# Mutating a nanobody against a helical patch

How does a binder cover greasy side chains that lie among charged ones? Hiding hydrocarbon from water is favorable, but burying a charge without a partner is costly. Our target, an orphan protein from Pseudoalteromonadaceae, poses this problem on a mostly helical surface.

Target sequence: MSDIQFLNVDLEIESKQDIAQLVSDLGKSAMVLHYDKDETRQLARIEANIDVTSPDSAINHLCELIESCSRNALKQWLTCTKRTFDIGFQSGRNPKCFNQALHADTLLRISAIGAGIEITLYPVE

Starting nanobody: QLQLVESGGGLVQAGGSMRLSCAASRNDGILVIGWHRQAPGKQRELVAKILREVPDYADSVKGRFTISRDNTKNTVYLQMNSLKVEDTAVYYCAAYVASELRLYWGQGTQVTVSS

Backbone model:
């Protein structure tokens, strides 16, 4: 029933400062799944608004949006305490070996904008 | 091909100032350019960078160091004020060219801060 599969990449951002311009800029070409703010912090989750077949392609698309956002959005990006690409997978019994790769160029791109990677495995059921 | 040439390093007394320069052989396509440093026995660390036109600094140098870019000269500067012995390191210019997905490094310039 359950096969291992790549689900999507969520860009997770968190800041103690305002990130409304950053979220607005990203929302022009990406899907803002969640944007919460209170007196002490702001959190957002953003997903690529294109068909993605791999973590590599999803991350490259999101990197491009960040690299090209407005000056004020970029300032907000740099204030963030969390800048993370969360790669989501559905766990499963098949295949017995499941591989997904990020190309070396993609790793350099992630680092160049000051972001990191997380991996989230969702359980069977 | 991008070449980065650092200059301006040397010996300086603690509390003094020094300006490093990084001449780039071209300016187009550079998304990130800045400075890293490596002290003896330590890991290389980011000092300051410009992402597009927005500067960003390591906490240890905020308020003392200023990064700036002169696009007419294809040169990035690191103004270092209130220097401390802890700032002693080899300083490397680095540039990321997004269109090539490549990171380029300079050869480094020594900065020595004496007490």
């Amino acid at each position: 029933m359950s096969d291992i599969q790549f689900l999507n990449v969520d860009l997770e951002i968190e800041s103690k400062q305002d990130i409304a311009q950053l979220v607005s800029d990203l929302g022009k070409s990406a899907m803002v799944l969640h944007y919460d703010k209170d007196e002490t912090r702001q959190l957002a989750r953003i997903e690529a608004n294109i068909d993605v077949t791999s973590p590599d392609s999803a991350i490259n698309h999101l990197c491009e949006l960040i690299e090209s956002c407005s000056r004020n959005a970029l300032k907000q990006w740099l204030t963030c305490t969390k800048r993370t690409f969360d790669i989501g997978f559905q766990s499963g019994r098949n295949p017995k070996c499941f591989n997904q790769a990020l190309h070396a160029d993609t790793l350099l791109r992630i680092s160049a904008i000051g972001a990191g990677i997380e991996i989230t495995l969702y359980p069977v059921e | 091909q991008l070449q980065l040439v650092e200059s301006g390093g040397g010996l300086v007394q603690a509390g003094g100032s020094m300006r490093l320069s990084c001449a780039a052989s071209r300016n187009d396509g550079i998304l990130v350019i800045g400075w890293h440093r490596q002290a003896p026995g330590k890991q290389r660390e980011l000092v300051a960078k410009i992402l597009r036109e927005v500067p960003d600094y390591a906490d240890s140098v905020k308020g003392r160091f200023t990064i700036s870019r002169d696009n007419t000269k294809n040169t990035v500067y690191l103004q270092m004020n209130s220097l401390k012995v802890e700032d002693t390191a080899v300083y490397y210019c680095a540039a990321y060219v997004a269109s090539e997905l490549r990171l380029y490094w300079g050869q480094g310039t020594q900065v020595t801060v004496s007490s």

Nothing here is measured in a lab: every structure and outcome is a computer prediction. Numbering is sequential along each chain, rather than by an antibody scheme.

The nanobody uses all three binding loops, CDR1, CDR2 and CDR3. Each mutant is compared with the parent, the best design so far.

## Leu51→Gly

Q: How does Leu51→Gly bind compared with the parent?

A: Far more weakly, by prediction. Leu51 in CDR2 rests against the target's Leu74 and Leu78. The mutant has no reliable pose, but losing the side chain probably leaves that greasy patch uncovered.

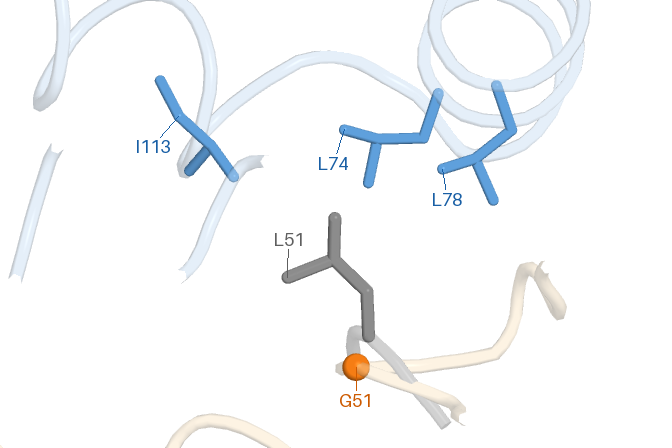
Leu51→Gly, with the old side chain gray, the new residue orange, and target Leu74, Leu78 and Ile113 blue. In every panel, a dashed line is a polar contact in that particular model; the text follows the consensus of the predictions, so the two can differ.

## Val54→Asp

Q: Is Val54→Asp an upgrade?

A: No, it's a large predicted downgrade. Val54 in CDR2 touches target Leu74, Lys75 and Leu78. Aspartate's placement is uncertain, but burying its charge against leucines is likely costly.

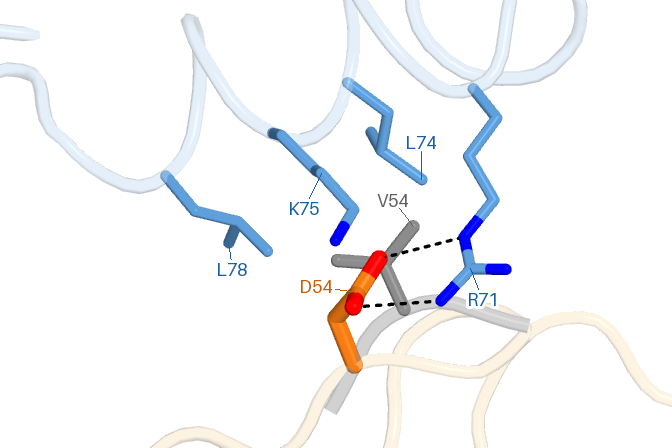
Val54→Asp beside target Arg71, Leu74, Lys75 and Leu78.

## Leu31→Asn

Q: Any binding penalty from Leu31→Asn?

A: Yes, a heavy one is predicted. Leu31 in CDR1 lies against target Glu67. Even glutamate has a hydrocarbon stem, which polar asparagine may cover poorly.

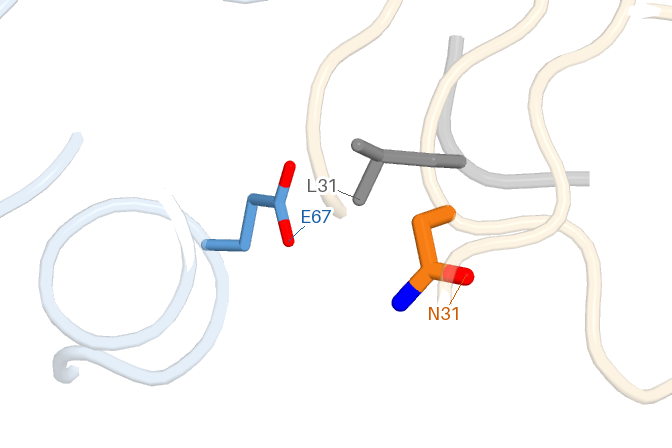
Leu31→Asn beside target Glu67.

## Arg52→Leu

Q: Does Arg52→Leu leave affinity intact?

A: No, predicted affinity drops. Arg52 in CDR2 hydrogen-bonds to the backbone of target Glu67 and Cys69, where a helix gives way to a loop, and touches Leu74. Leucine's side chain cannot donate those bonds, which probably explains the loss.

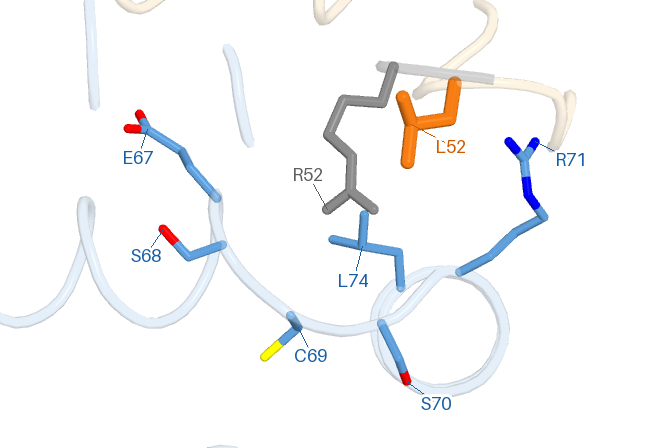
Arg52→Leu near target Glu67, Cys69 and Leu74.

## Leu31→Arg

Q: Can I order Leu31→Arg without worrying about losing binding?

A: No, binding is expected to fall sharply. Arginine could in principle pair with target Glu67, but no dependable pose emerges. Together with asparagine, it suggests that leucine's nonpolar contact is what matters here.

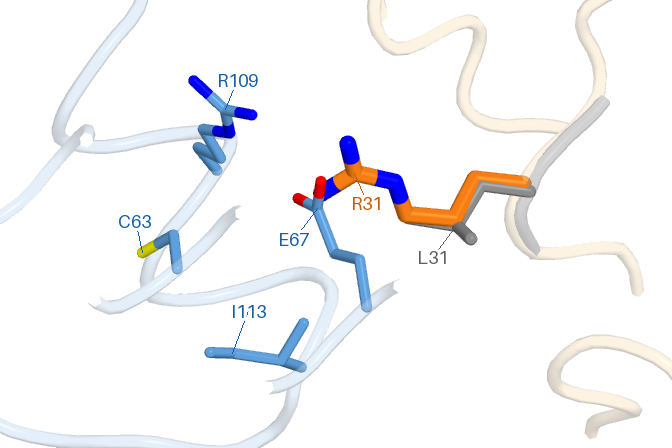
Leu31→Arg laid onto the parent's pose, near target Cys63, Glu67, Arg109 and Ile113.

## Glu53→Lys

Q: I only have budget for mutants that improve binding. Does Glu53→Lys qualify?

A: It doesn't; predicted binding falls steeply. Glu53 in CDR2 leans on target Arg71 and hydrogen-bonds to it through its own backbone. Lysine's positive charge plausibly repels that arginine.

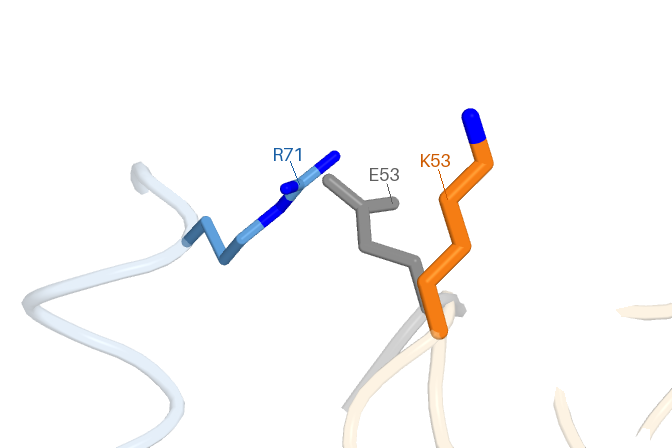
Glu53→Lys beside target Arg71.

## Glu53→Gln

Q: How does Glu53→Gln compare with the parent?

A: It is predicted to bind more weakly. Glutamine keeps roughly glutamate's shape without the charge. Its contacts are unresolved, but the loss suggests that attraction to target Arg71 counts.

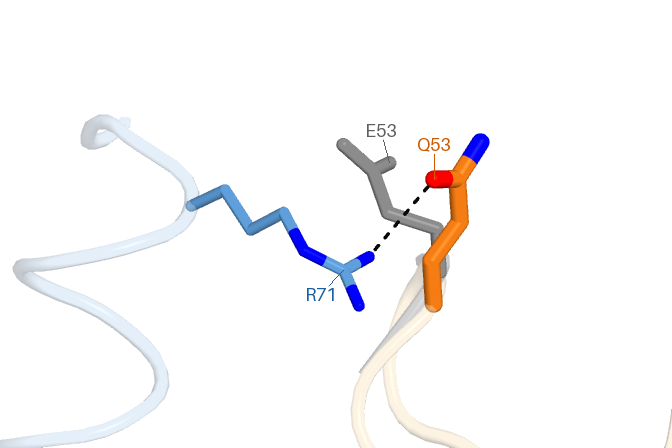
Glu53→Gln beside target Arg71.

## Val32→Leu

Q: Is Val32→Leu an upgrade over the parent?

A: No, it's a computed downgrade. Val32 in CDR1 meets the target's small Ala112. The longer leucine may crowd this spot, though there is no trustworthy pose to confirm it.

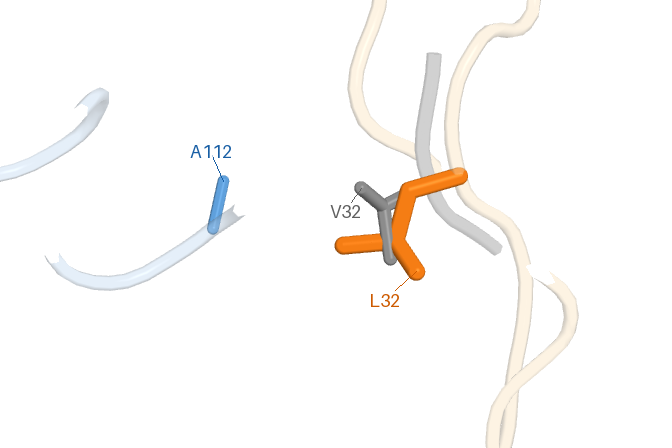
Val32→Leu beside target Ala112.

## Arg52→Tyr

Q: Does Arg52→Tyr carry a binding penalty?

A: Yes, a penalty is predicted. Tyrosine can donate a hydrogen bond, but its rigid ring probably cannot reproduce arginine's hold on the target backbone at Glu67 and Cys69.

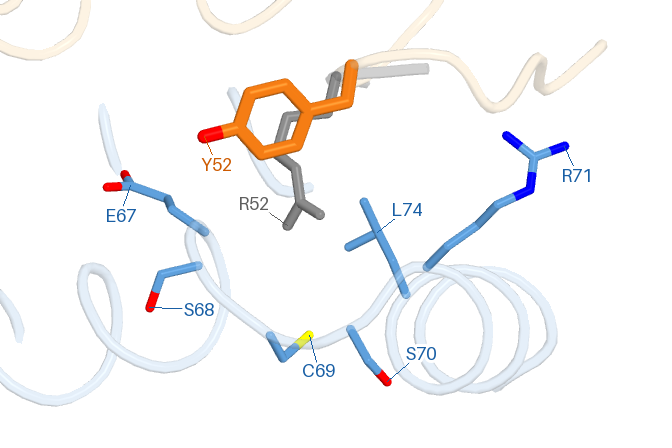
Arg52→Tyr laid onto the parent's pose, near target Glu67, Cys69 and Leu74.

## Arg52→Gln

Q: Does affinity stay intact with Arg52→Gln?

A: No, modelled affinity drops. Glutamine is a flexible hydrogen-bond donor, but shorter and neutral. With leucine and tyrosine also losing, this stretch of target backbone seems to prefer arginine's reach and charged tip.

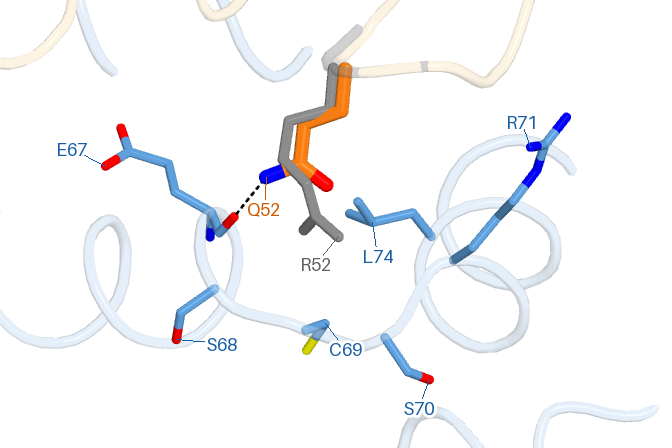
Arg52→Gln near target Glu67, Cys69 and Leu74.

## Tyr96→Trp

Q: Can I order Tyr96→Trp without risking binding?

A: No, a large loss is predicted. Tyr96 in CDR3 lies across target Leu108, Arg109 and Ala112. The mutant cannot be placed with confidence, so either the extra bulk or the missing hydroxyl could be responsible.

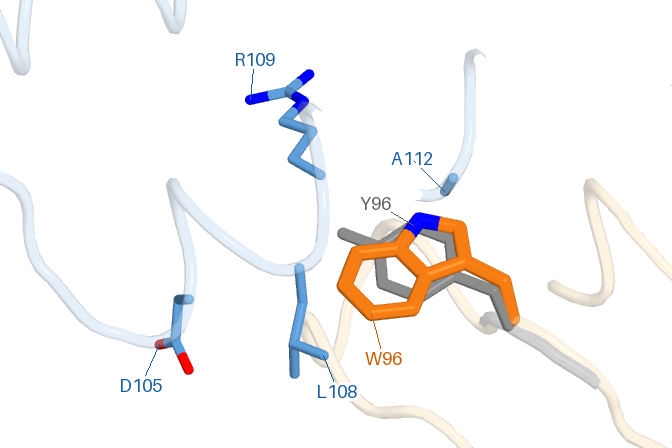
Tyr96→Trp laid onto the parent's pose, near target Asp105, Leu108, Arg109 and Ala112.

## Leu51→Tyr

Q: Does Leu51→Tyr qualify for a budget reserved for improvements?

A: It doesn't; computed binding goes far down. Tyrosine may be too bulky or polar for leucine's seat on target Leu74 and Leu78. Since glycine also loses, a medium-sized nonpolar side chain seems to suit it.

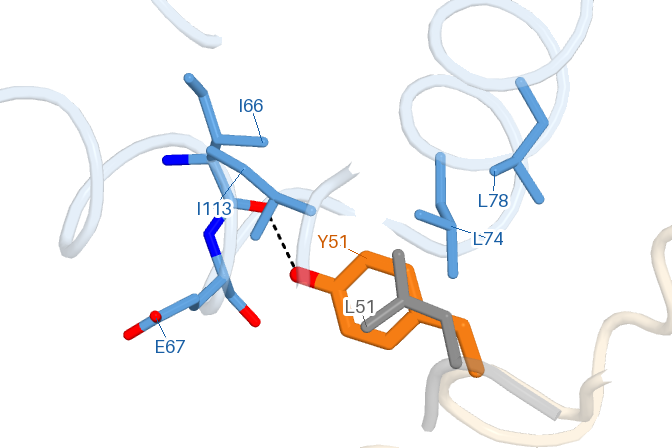
Leu51→Tyr near target Ile66, Glu67, Leu74, Leu78 and Ile113.

## Glu53→Gly

Q: How does Glu53→Gly bind relative to the parent?

A: More weakly, according to the prediction. Glycine could still offer a backbone hydrogen bond to target Arg71, but has no charge or side chain to lay against it. It may also loosen the loop.

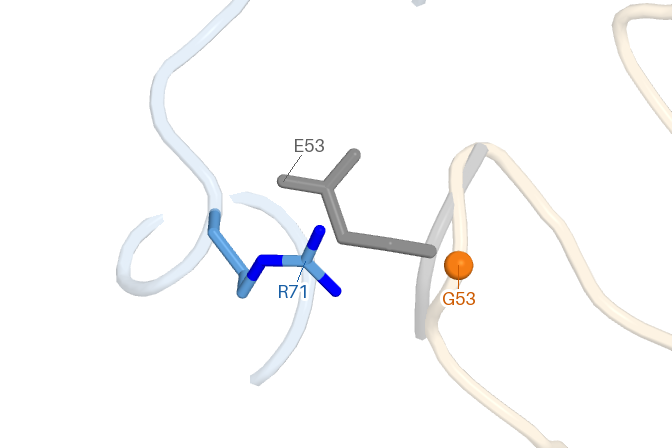
Glu53→Gly beside target Arg71.

## Asp56→Glu

Q: Is Asp56→Glu a step up for binding?

A: No, it's a big predicted step down. Asp56 in CDR2 sits against target Leu78, and glutamate carries the same charge one carbon farther out. That contact alone doesn't explain so large a loss.

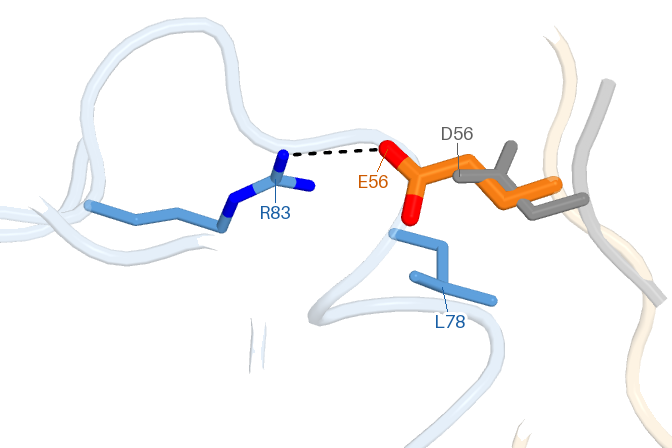
Asp56→Glu near target Leu78 and Arg83.

## Pro55→Glu

Q: Any binding penalty from Pro55→Glu?

A: None is predicted, and no bonus either. Proline and glutamate both merely graze target Leu78 from CDR2, which may explain the tolerance. The starting design remains the parent.

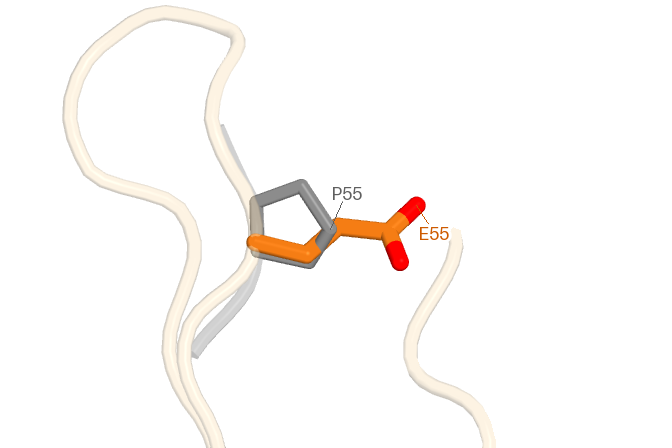
Pro55→Glu, with no target residue close enough to draw.

## Val54→Leu

Q: Does Val54→Leu leave affinity unchanged?

A: No, predicted affinity rises greatly, and this mutant becomes the parent. Like valine, leucine contacts target Leu74, Lys75 and Leu78, but its extra carbon probably fills the space better. The gain comes even though the binder's Glu53 loses its backbone hydrogen bond to target Arg71.

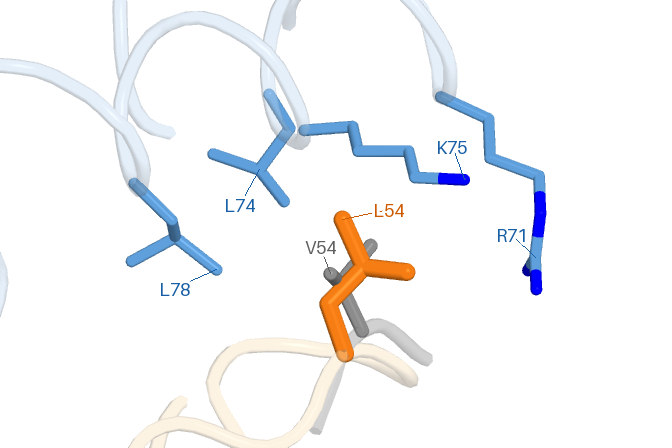
Val54→Leu beside target Arg71, Leu74, Lys75 and Leu78.

## Glu53→Asp

Q: Can I order Glu53→Asp without worrying about binding?

A: Yes, binding is expected to improve. In the Leu54 parent, Glu53 rests against target Arg71 and forms a salt bridge with it. Aspartate keeps both interactions, so the contacts don't explain the gain, though a shorter side chain may cost less to hold still. Asp53 is carried forward.

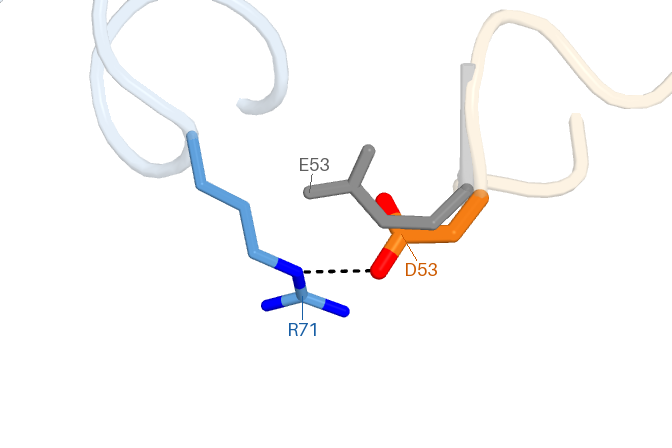
Glu53→Asp beside target Arg71.

## Leu101→Ala

Q: If I pay only for better binding, does Leu101→Ala qualify?

A: It qualifies; predicted binding goes up, and the mutation is kept. In the parent, Leu101 in CDR3 touches target Asp105 and Arg109, while alanine reaches only Asp105. Perhaps trimming the greasy side chain leaves those charges better exposed to water.

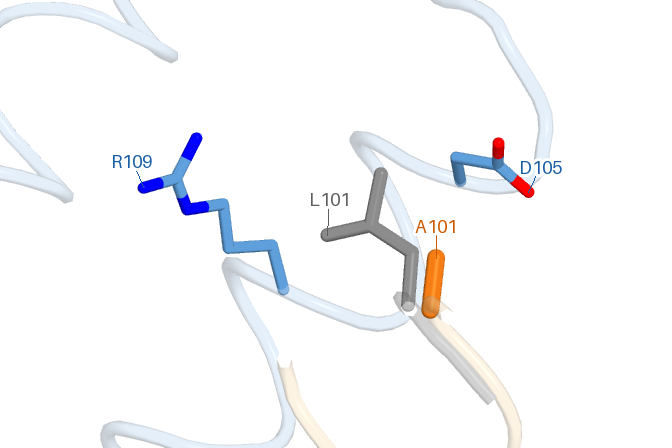
Leu101→Ala near target Asp105 and Arg109.

## Glu53→Asp, Val54→Leu and Leu101→Ala together

The best design carries these three mutations. It is predicted to bind far better than the start, with a confidently modelled interface.

Final nanobody: QLQLVESGGGLVQAGGSMRLSCAASRNDGILVIGWHRQAPGKQRELVAKILRDLPDYADSVKGRFTISRDNTKNTVYLQMNSLKVEDTAVYYCAAYVASEARLYWGQGTQVTVSS

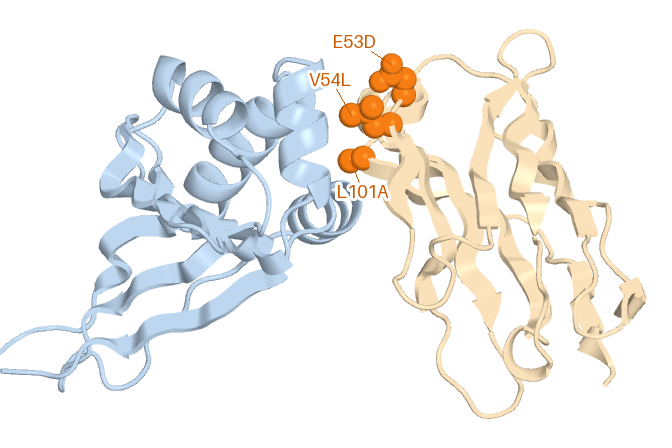
The whole final complex, target pale blue and binder pale orange, with binder Asp53, Leu54 and Ala101 as orange spheres.

## What this target wants

The predictions favor medium-sized nonpolar side chains on the target's Leu74 and Leu78 patch, supplied by binder Leu51 and Leu54. Beside them, they favor Arg52 for bonding to the target backbone and an acid at 53, preferably aspartate, facing target Arg71.

Elsewhere, they favor keeping binder Leu31 on target Glu67, Val32 on Ala112, Asp56 on Leu78, and Tyr96 across Leu108 and Ala112. Small alanine suits position 101, and position 55 tolerates glutamate. Binder Leu103 also touches target Leu108 but is untested.

By the same predictions, avoid polar replacements at 31, an acid at 54, a neutral or positive residue at 53, and big size changes at 51. Even modest enlargement is disfavored at 32, 56 and 96. None of the losing mutants has a reliable pose, so the reasons for their losses remain inferences.